Nanobody substitutions against a bacterial DUF402 domain-containing protein

The target is a bacterial DUF402 domain-containing protein, with the sequence: MLTKDDRERVIRHAPILRFDEREPFMPVKVGVEVFRKPERSPSFPRIVDVPQNASYTVEYAIWWDWDIQHLYELEHVWISVDGEDKVVNVEASWHGTYRRFPFWKEEEGHPVLYSQPGKHALAFDPREFPVMDTIEACTSQAGSMGLLVKDFFVKEFPAKTKDLDRAVESYLKAKAFQPTFKFEKVYRFPDDAFMNWHELKEYIPKRVREIVNQLSLQKQK

The starting nanobody, numbered sequentially along its chain, is: EVQLVESGGGLVQAGGSLRLFCAASGFTSSDDIVAWLRQAPGKRREWVALILGSGRTLYADSVKDRFTISRDNAKNTVSLQMNSLKPEDTAIYFCARFPVGGSPLWGQGTQVTVSS

This is the structural model for those sequences.
Amino acid sequence: MLTKDDRERVIRHAPILRFDEREPFMPVKVGVEVFRKPERSPSFPRIVDVPQNASYTVEYAIWWDWDIQHLYELEHVWISVDGEDKVVNVEASWHGTYRRFPFWKEEEGHPVLYSQPGKHALAFDPREFPVMDTIEACTSQAGSMGLLVKDFFVKEFPAKTKDLDRAVESYLKAKAFQPTFKFEKVYRFPDDAFMNWHELKEYIPKRVREIVNQLSLQKQK
Amino acid sequence: EVQLVESGGGLVQAGGSLRLFCAASGFTSSDDIVAWLRQAPGKRREWVALILGSGRTLYADSVKDRFTISRDNAKNTVSLQMNSLKPEDTAIYFCARFPVGGSPLWGQGTQVTVSS
């Protein structure tokens, strides 16, 4: 549960996300954790840094339901803030690990991050994205990975079956799109989007089962 | 322990050229982002040029078409070719590496002074 002060810190510095104009998936929920010293993340395999020039780091675990290739999408952002309420560090998850941004843009204390079309990997500059691989993921490879079961959720998730993967693929093929690489769709988290990680961790398996049930009803018709 | 050492700085007249080098003394990954940044007197450190793990290069608008970053992974070096230098390019230039899953590494800096 977030304290009032921590909630204000989370809202004040939450990242602004810029999406491709045709992006079909927006964030659904955000789990957060505030770190005042280096500690192990409850949701990502790292020790979260609090640099010497920072008072705290906020971890944002951003849940989308979907990426264009699979059911399940969780990406992390870490934002470190100093004693004068200035952002001094931004990091994001990157293909199973994490990296520090060498620079970032800000709008009124909010770092601006770019979301890879369909895949939602977060970048400091949209020129980082591999254009042809991104197009392929959003078009010919839409839905190709079915349900993604992370080790963290293996006991709580529904079984990954061929029938389920085909249902996921059918759904995501209908969402396939040609990226424009024009990042004009701006997303700002509403003030009530934030919950602690424990709440999000309980939400994710319930949501995935809900989606699986919805897909089963559609298949029957 | 990885150390970064910059070289090639100095005094040059406006319109001239310099080439900076950054050498790493230990293991580095070709996946690292390698950047040149600069800090003019009384100003904040700003990025100048960087090269991604993919080899793609990015430049600040103020130096685009005048500066070129290149990497030699076999020699663990990165260079910055600076052409058409202006007095506003006067700064301490720093090499930095941004590894995946780790903290940035910084060099000590090398002074570039462009006289009018």
């Amino acid at each position: 549960m977030l304290t009032k002060d921590d909630r204000e810190r989370v809202i004040r510095h939450a990242p602004i996300l810029r999406f491709d104009e045709r992006e079909p998936f927006m964030p659904v929920k955000v789990g957060v954790e505030v770190f005042r010293k280096p500690e192990r993340s409850p949701s990502f395999p790292r020790i979260v840094d609090v640099p010497q020039n920072a008072s705290y780091t906020v971890e944002y675990a951003i849940w989308w339901d979907w990426d264009i290739q699979h059911l399940y999408e969780l990406e992390h952002v870490w934002i470190s803030v100093d004693g004068e309420d200035k952002v001094v560090n931004v990091e994001a998850s990157w293909h199973g690990t994490y990296r520090r941004f060498p620079f970032w843009k800000e709008e009124e204390g909010h770092p601006v991050l770019y979301s890879q079309p369909g895949k939602h990997a977060l970048a400091f500059d949209p020129r980082e994205f591999p254009v042809m691989d991104t197009i392929e993921a959003c078009t010919s490879q839409a839905g190709s990975m079915g349900l993604l079961v992370k080790d963290f959720f293996v006991k709580e998730f529904p079984a990954k079956t061929k029938d389920l993967d085909r249902a996921v693929e059918s759904y995501l093929k209908a969402k396939a799109f040609q990226p424009t690489f024009k990042f004009e769709k701006v997303y700002r988290f509403p003030d009530d989007a934030f919950m602690n990680w424990h709440e999000l961790k309980e939400y994710i398996p319930k949501r995935v089962r809900e989606i699986v049930n919805q897909l089963s009803l559609q298949k029957q018709k | 322990e990885v150390q970064l050492v910059e070289s090639g700085g100095g005094l040059v007249q406006a319109g001239g050229s310099l080439r900076l080098f950054c050498a790493a003394s230990g293991f580095t990954s070709s996946d690292d982002i390698v950047a040149w940044l600069r800090q003019a007197p009384g100003k904040r450190r700003e990025w100048v040029a960087l090269i991604l793990g993919s080899g793609r290069t990015l430049y600040a608008d103020s130096v685009k078409d005048r500066f070129t970053i290149s990497r030699d992974n076999a020699k663990n070096t990165v260079s910055l070719q600076m052409n058409s230098l202006k007095p506003e390019d006067t700064a301490i230039y720093f090499c930095a590496r941004f590894p995946v899953g780790g903290s940035p590494l910084w060099g000590q800096g090398t002074q570039v002074t462009v006289s009018s």

All structures and outcomes here are computational predictions, not experimental measurements.

1. Leu52Ile and Leu58Asn, both in CDR2, give a candidate that ranks far lower than the starting design, the initial baseline. The original Leu52 rests against target Glu128, and Leu58 against target Asp125 and Arg127. The candidate has no reliable modelled pose, so neither substitution can be singled out.

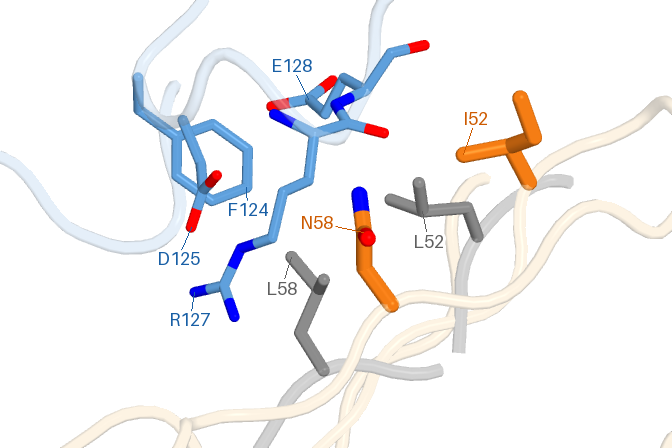
Leu58Asn and Leu52Ile beside target Phe124, Asp125, Arg127 and Glu128, with old side chains gray, new ones orange and target residues blue. In every panel, a dashed line is a polar contact in that particular model; the text follows the consensus of the predictions, so the two can differ.

2. Leu50Tyr in CDR2 and Phe98Glu in CDR3 are computed to be strongly unfavorable, and the binding geometry becomes uncertain. In the baseline, Leu50 lies against target Phe103 and Phe124, and Phe98 against target Pro102. Putting a carboxylate beside this nonpolar patch is a plausible cost.

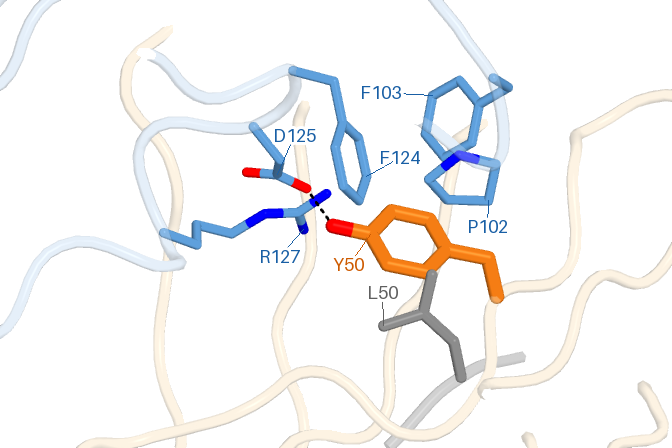
Leu50Tyr with target Pro102, Phe103, Phe124, Asp125 and Arg127.

3. With Asp31Asn in CDR1 and Val100Leu in CDR3, the nanobody is predicted to bind much more tightly. Residue 31 makes no persistent contact in either form. Val100 touches target Thr97, while the longer leucine also reaches target Arg99, so added packing is a likely contributor. Both substitutions enter the baseline.

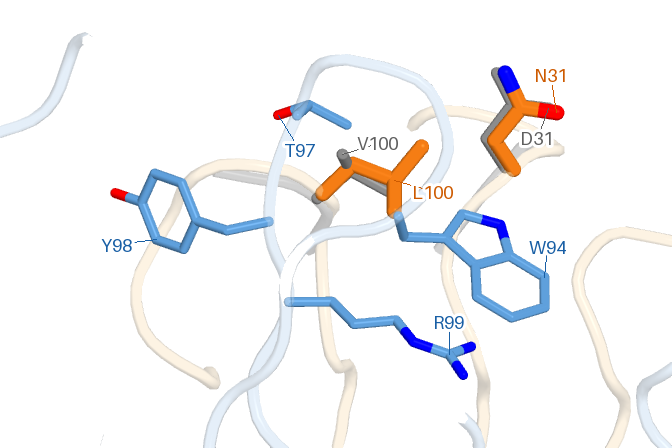
Val100Leu and Asp31Asn with target Trp94, Thr97, Tyr98 and Arg99.

4. Leu50Tyr with Arg56Ile, both in CDR2, has a negative predicted effect. Tyrosine keeps the leucine's contacts with target Phe103 and Phe124 but adds none. Isoleucine still lies against target Arg127, yet cannot make the arginine's hydrogen bond to that residue's backbone. The pair appears to give up a bond for nothing in return.

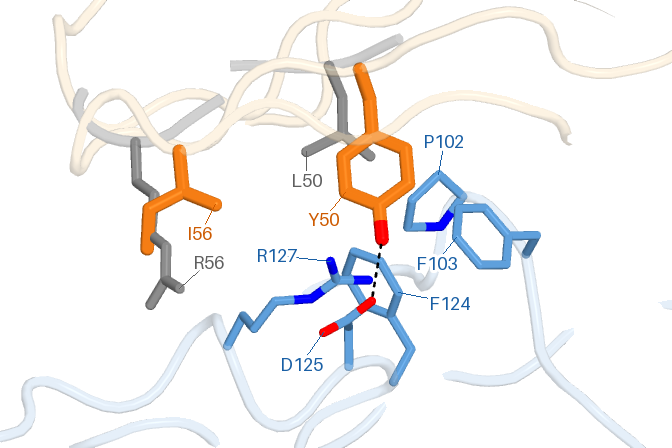
Leu50Tyr and Arg56Ile with target Pro102, Phe103, Phe124, Asp125 and Arg127.

5. Leu50Tyr combined with Gly102Ser in CDR3 ranks far lower. Tyr50 again meets both target phenylalanines, and residue 102 only grazes target Tyr98 before and after. Binder Leu58 loses contact with target Asp125, which may mean that Tyr50 and Leu58 fit together poorly, though this hardly explains so large a drop.

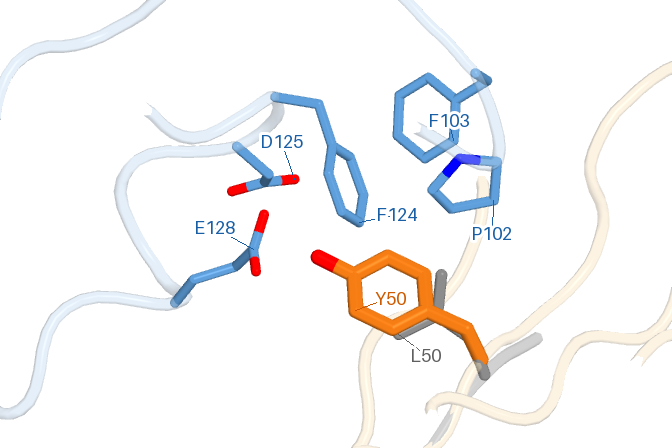
Leu50Tyr with target Pro102, Phe103, Phe124, Asp125 and Glu128.

6. Asn31Asp and Gly102Ser together are predicted to weaken binding. Residue 31 still lacks a lasting contact, and serine brushes target Tyr98 just as glycine does. The contacts do not account for the decline.

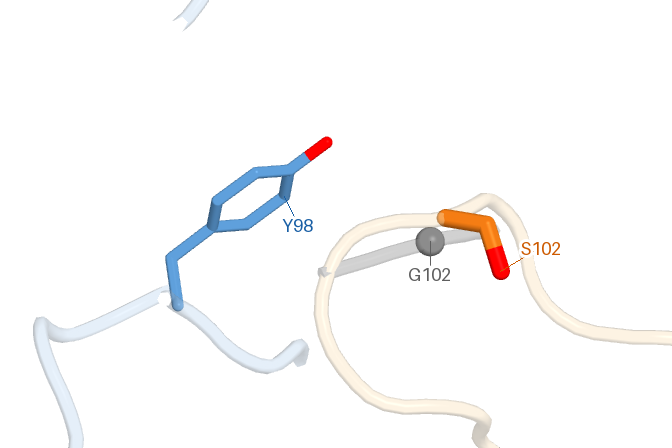
Gly102Ser beside target Tyr98.

7. Arg56Tyr, Leu100Val and Gly102Ser are predicted to destabilize the complex severely, leaving no dependable pose. The candidate removes the arginine that bonds to the backbone of target Arg127 and shortens the side chain that reaches target Arg99. Either loss could matter, and the serine's part is unknown.

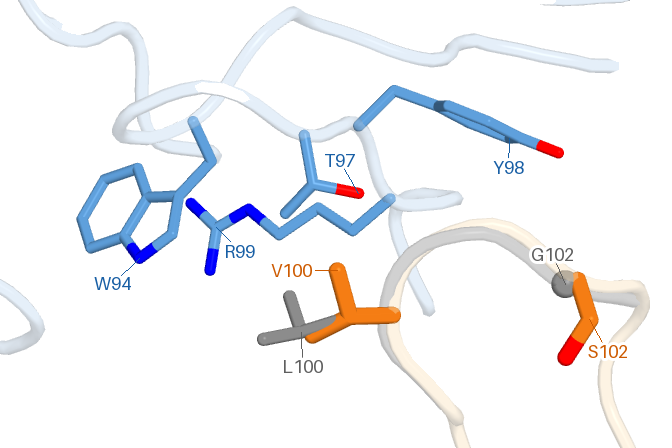
Leu100Val and Gly102Ser, laid onto the baseline pose, with target Trp94, Thr97, Tyr98 and Arg99.

8. For Leu50Arg with Pro99Asp in CDR3, the predicted effect is strongly negative, and the nanobody cannot be placed with confidence. Arginine would bring a charge to where Leu50 meets target Phe103 and Phe124. Pro99 only skims target Tyr98 and Arg99, but its rigid ring may help shape the loop.

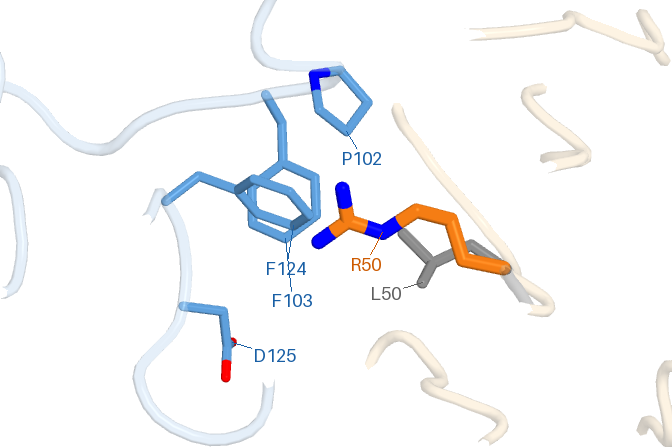
Leu50Arg, laid onto the baseline pose, with target Pro102, Phe103, Phe124 and Asp125.

9. Ile33Val in CDR1 and Ser103Gln in CDR3 rank lower. Ile33 sits against target Phe124, whereas valine, one carbon smaller, makes only glancing contact with it and with target Pro102. Ser103 has no regular partner, and glutamine merely brushes target Asp49 and Arg100. Looser packing at position 33 is the likelier cause.

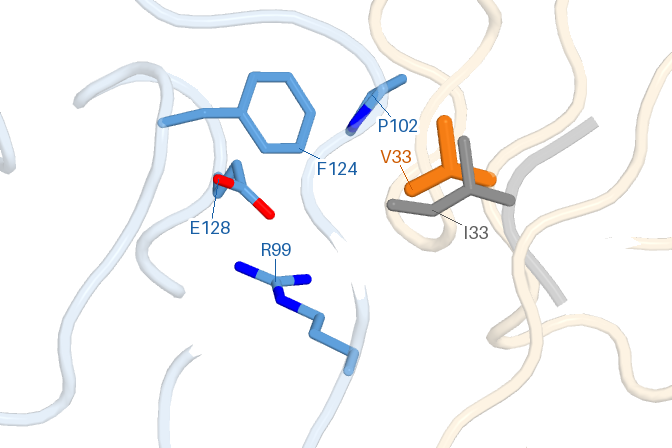
Ile33Val with target Arg99, Pro102, Phe124 and Glu128.

10. A candidate carrying Leu52Asn and Thr57Ile in CDR2, along with Leu100Val, is predicted to bind much more weakly. Asn52 replaces packing on target Glu128 with a hydrogen bond, and residue 57 stays clear of the target. Val100 keeps target Thr97 but loses Arg99, while binder Arg56 no longer packs against target Arg127. The new bond apparently cannot repay the lost packing.

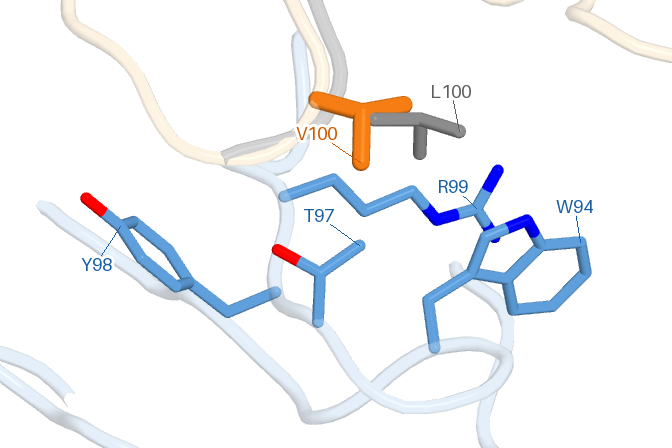
Leu100Val with target Trp94, Thr97, Tyr98 and Arg99.

11. Asn31Asp, joined by Gly55Asp and Arg56Tyr in CDR2, is computed to be highly unfavorable, with no well-defined pose. Neither Asn31 nor Gly55 holds a contact in the baseline, but Arg56 packs and bonds with target Arg127. Both candidates containing Tyr56 lose their pose, which casts suspicion on it without isolating it.

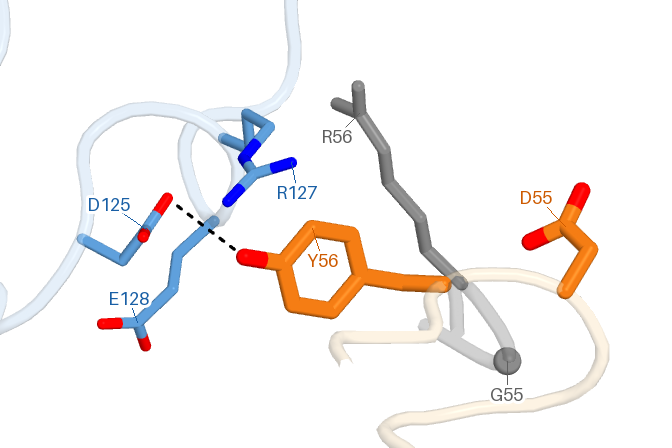
Arg56Tyr and Gly55Asp with target Asp125, Arg127 and Glu128.

12. Ile33Thr with Leu58Gly ranks far below the baseline and yields no trustworthy pose. Threonine offers target Phe124 less nonpolar surface than isoleucine, and glycine removes the side chain lying against target Asp125 and Arg127. Thinning both contacts at once probably leaves too little support.

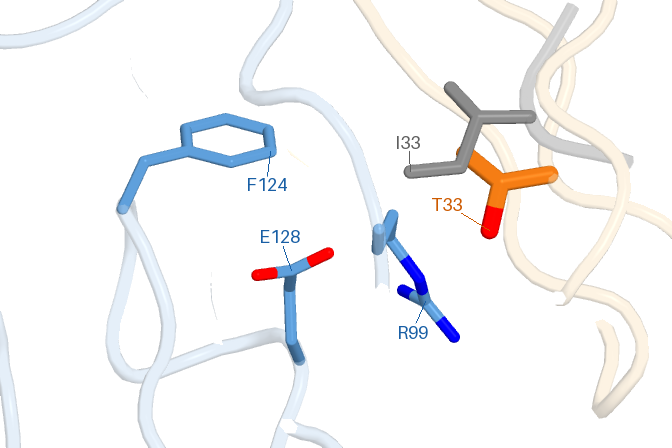
Ile33Thr with target Arg99, Phe124 and Glu128.

13. Leu50Tyr paired with Leu58Asp is predicted to stabilize the complex. Tyr50 keeps target Phe103 and Phe124, and now also packs against and hydrogen-bonds to target Asp125. Asp58 gives up the leucine's packing and sits near that same Asp125, a potential repulsion. Elsewhere, binder Leu52 reaches Asp125, and the backbones of binder Thr57 and Phe98 bond to target Arg127 and Arg99, respectively, while binder Arg56 loses its bond to Arg127. Tyr50 makes no such bond to Asp125 in the poses with Leu58, so its value may depend on residue 58. The pair is carried forward.

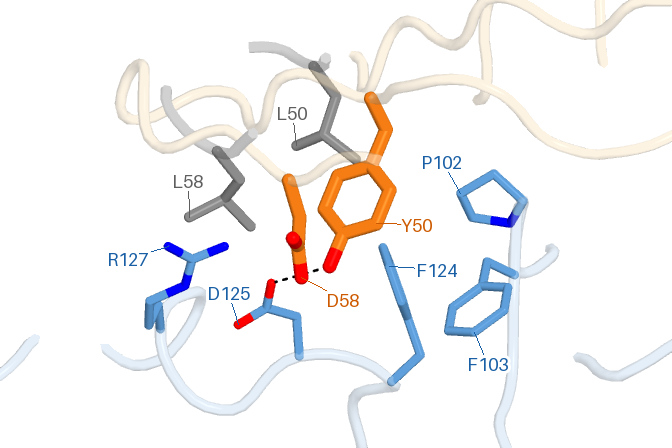
Leu50Tyr and Leu58Asp with target Pro102, Phe103, Phe124, Asp125 and Arg127.

14. The predicted effect of Tyr50Ile and Ser54Ala, both in CDR2, is negative. Isoleucine covers target Phe103 and Phe124 but loses both the packing and the hydrogen bond with Asp125. Residue 54 remains marginal, near target Arg127. Nearby contacts shift: binder Ile33 and Gly53 engage target Glu128, while binder Leu52 leaves Asp125 and Thr57 loses its bond to Arg127. The result is consistent with a useful role for the tyrosine hydroxyl.

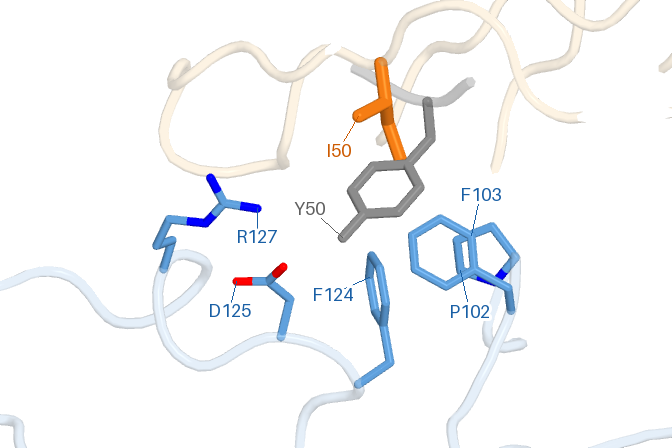
Tyr50Ile with target Pro102, Phe103, Phe124, Asp125 and Arg127.

15. Arg56Ile, Leu100Phe and Gly102Ser together rank higher. Isoleucine preserves packing on target Arg127 while removing a positive charge beside it, and binder Asp58 now forms a salt bridge with that arginine. Unlike in candidate 4, Arg56 has no hydrogen bond left to lose. Phe100 covers target Trp94, Thr97 and Arg99, as leucine does in this baseline, but with a broader, flat surface. Ser102 still only grazes target Tyr98. Binder Ile33 and Phe98 gain packing on target Pro102 and Arg99, respectively, although the backbone bonds from binder Thr57 and Phe98 disappear. All three substitutions join the baseline, their separate contributions unresolved.

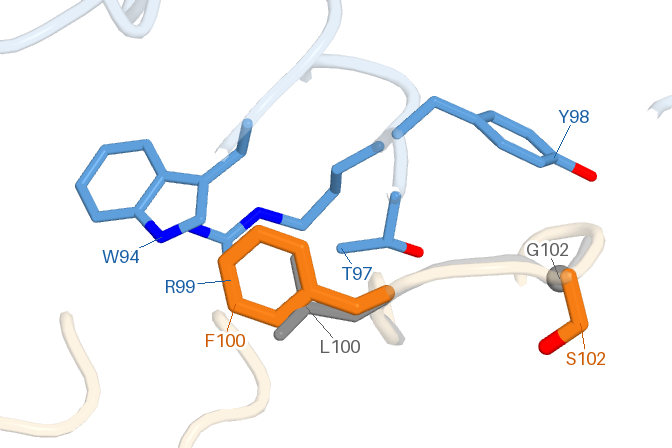
Leu100Phe and Gly102Ser with target Trp94, Thr97, Tyr98 and Arg99.

16. With Tyr50Trp and the CDR3 substitution Gly101Leu, predicted binding is much weaker. Tryptophan retains target Phe103 and Phe124 but not the bond to Asp125. Leu101 keeps the backbone pairing with target Tyr98 and adds packing on Thr97 and Tyr98, yet loses glycine's bond to Thr97. Binder Phe98 also withdraws from target Arg100 and Phe101, suggesting that the added bulk disturbs the fit.

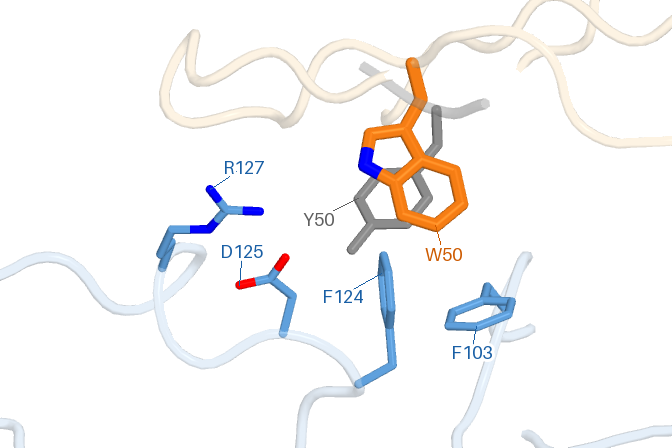
Tyr50Trp with target Phe103, Phe124, Asp125 and Arg127.

17. Tyr50Leu, Ile56Arg and Asp58Leu, which restore the starting CDR2, are computed to be unfavorable. Leu50 contacts target Pro102, Phe103 and Phe124, Arg56 contacts target Arg127, and Leu58 contacts target Asp125 and Arg127. The hydrogen bond to Asp125 and the salt bridge to Arg127 are both gone, and packing alone does not seem to replace them.

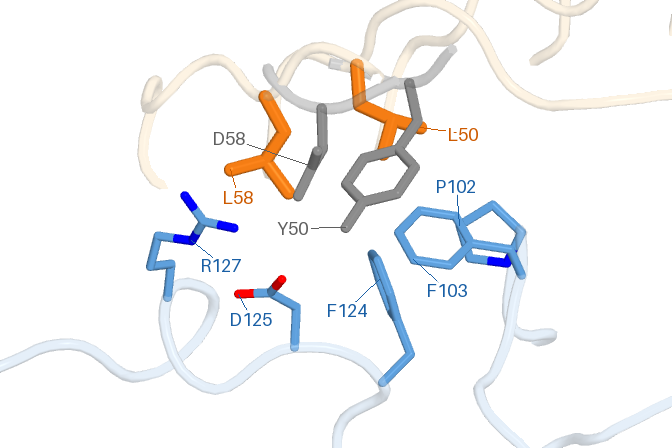
Tyr50Leu and Asp58Leu with target Pro102, Phe103, Phe124, Asp125 and Arg127.

18. Ile33Leu with Ile56Asp leaves predicted binding essentially unchanged. Leucine matches isoleucine's contacts with target Arg99, Pro102 and Phe124. Asp56 packs against target Arg127 and forms a salt bridge with it, but binder Asp58 loses its own, so the bridge simply moves. Binder Thr57 gains a backbone bond to Arg127, while binder Asn31 loses one to Arg99. The baseline is retained.

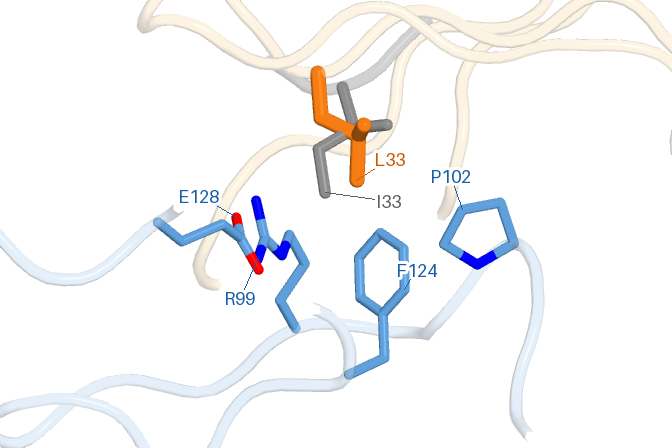
Ile33Leu with target Arg99, Pro102, Phe124 and Glu128.

The best design is candidate 15, which carries Asp31Asn, Leu50Tyr, Arg56Ile, Leu58Asp, Val100Phe and Gly102Ser. It ranks far above the start and has a confidently predicted interface. Its sequence is: EVQLVESGGGLVQAGGSLRLFCAASGFTSSNDIVAWLRQAPGKRREWVAYILGSGITDYADSVKDRFTISRDNAKNTVSLQMNSLKPEDTAIYFCARFPFGSSPLWGQGTQVTVSS

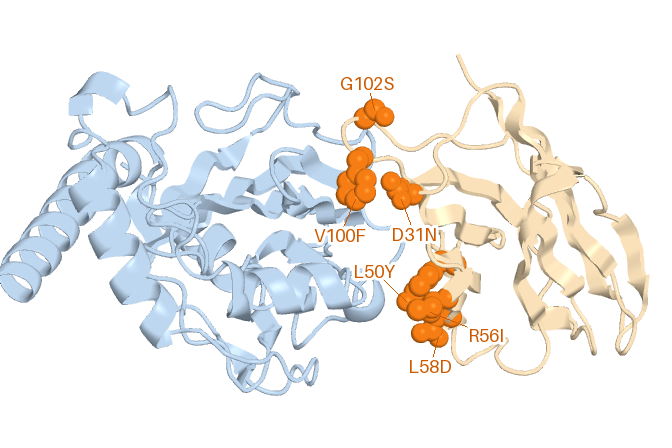
The final complex, with the target pale blue, the nanobody pale orange and side chains that differ from the start as orange spheres.

On this target, the predictions favor nonpolar cover for Pro102, Phe103 and Phe124, supplied by binder Ile33, Trp47, Tyr50, Leu52 and Phe98. Position 33 appears to need the bulk of isoleucine or leucine. At position 50, tyrosine adds a hydrogen bond to target Asp125, but it ranks well only in company with Asp58. Target Arg127 suits an acidic partner at binder position 58 or 56, with no evident gain from having both.

Along the target's Trp94 to Arg100 strand, the predictions favor leucine or phenylalanine at binder position 100 and glycine at 101, whose backbone bonds to target Thr97 and Tyr98. Binder Asn31 and Pro104 meet target Arg99 and Arg100, respectively, and framework Arg44 forms salt bridges with target Asp82 and Glu84.

Changes to avoid, each seen only in combination with others, include charges at binder positions 50 and 98, smaller side chains at 33 and 100, tyrosine at 56, glycine or asparagine at 58, and added bulk at 101.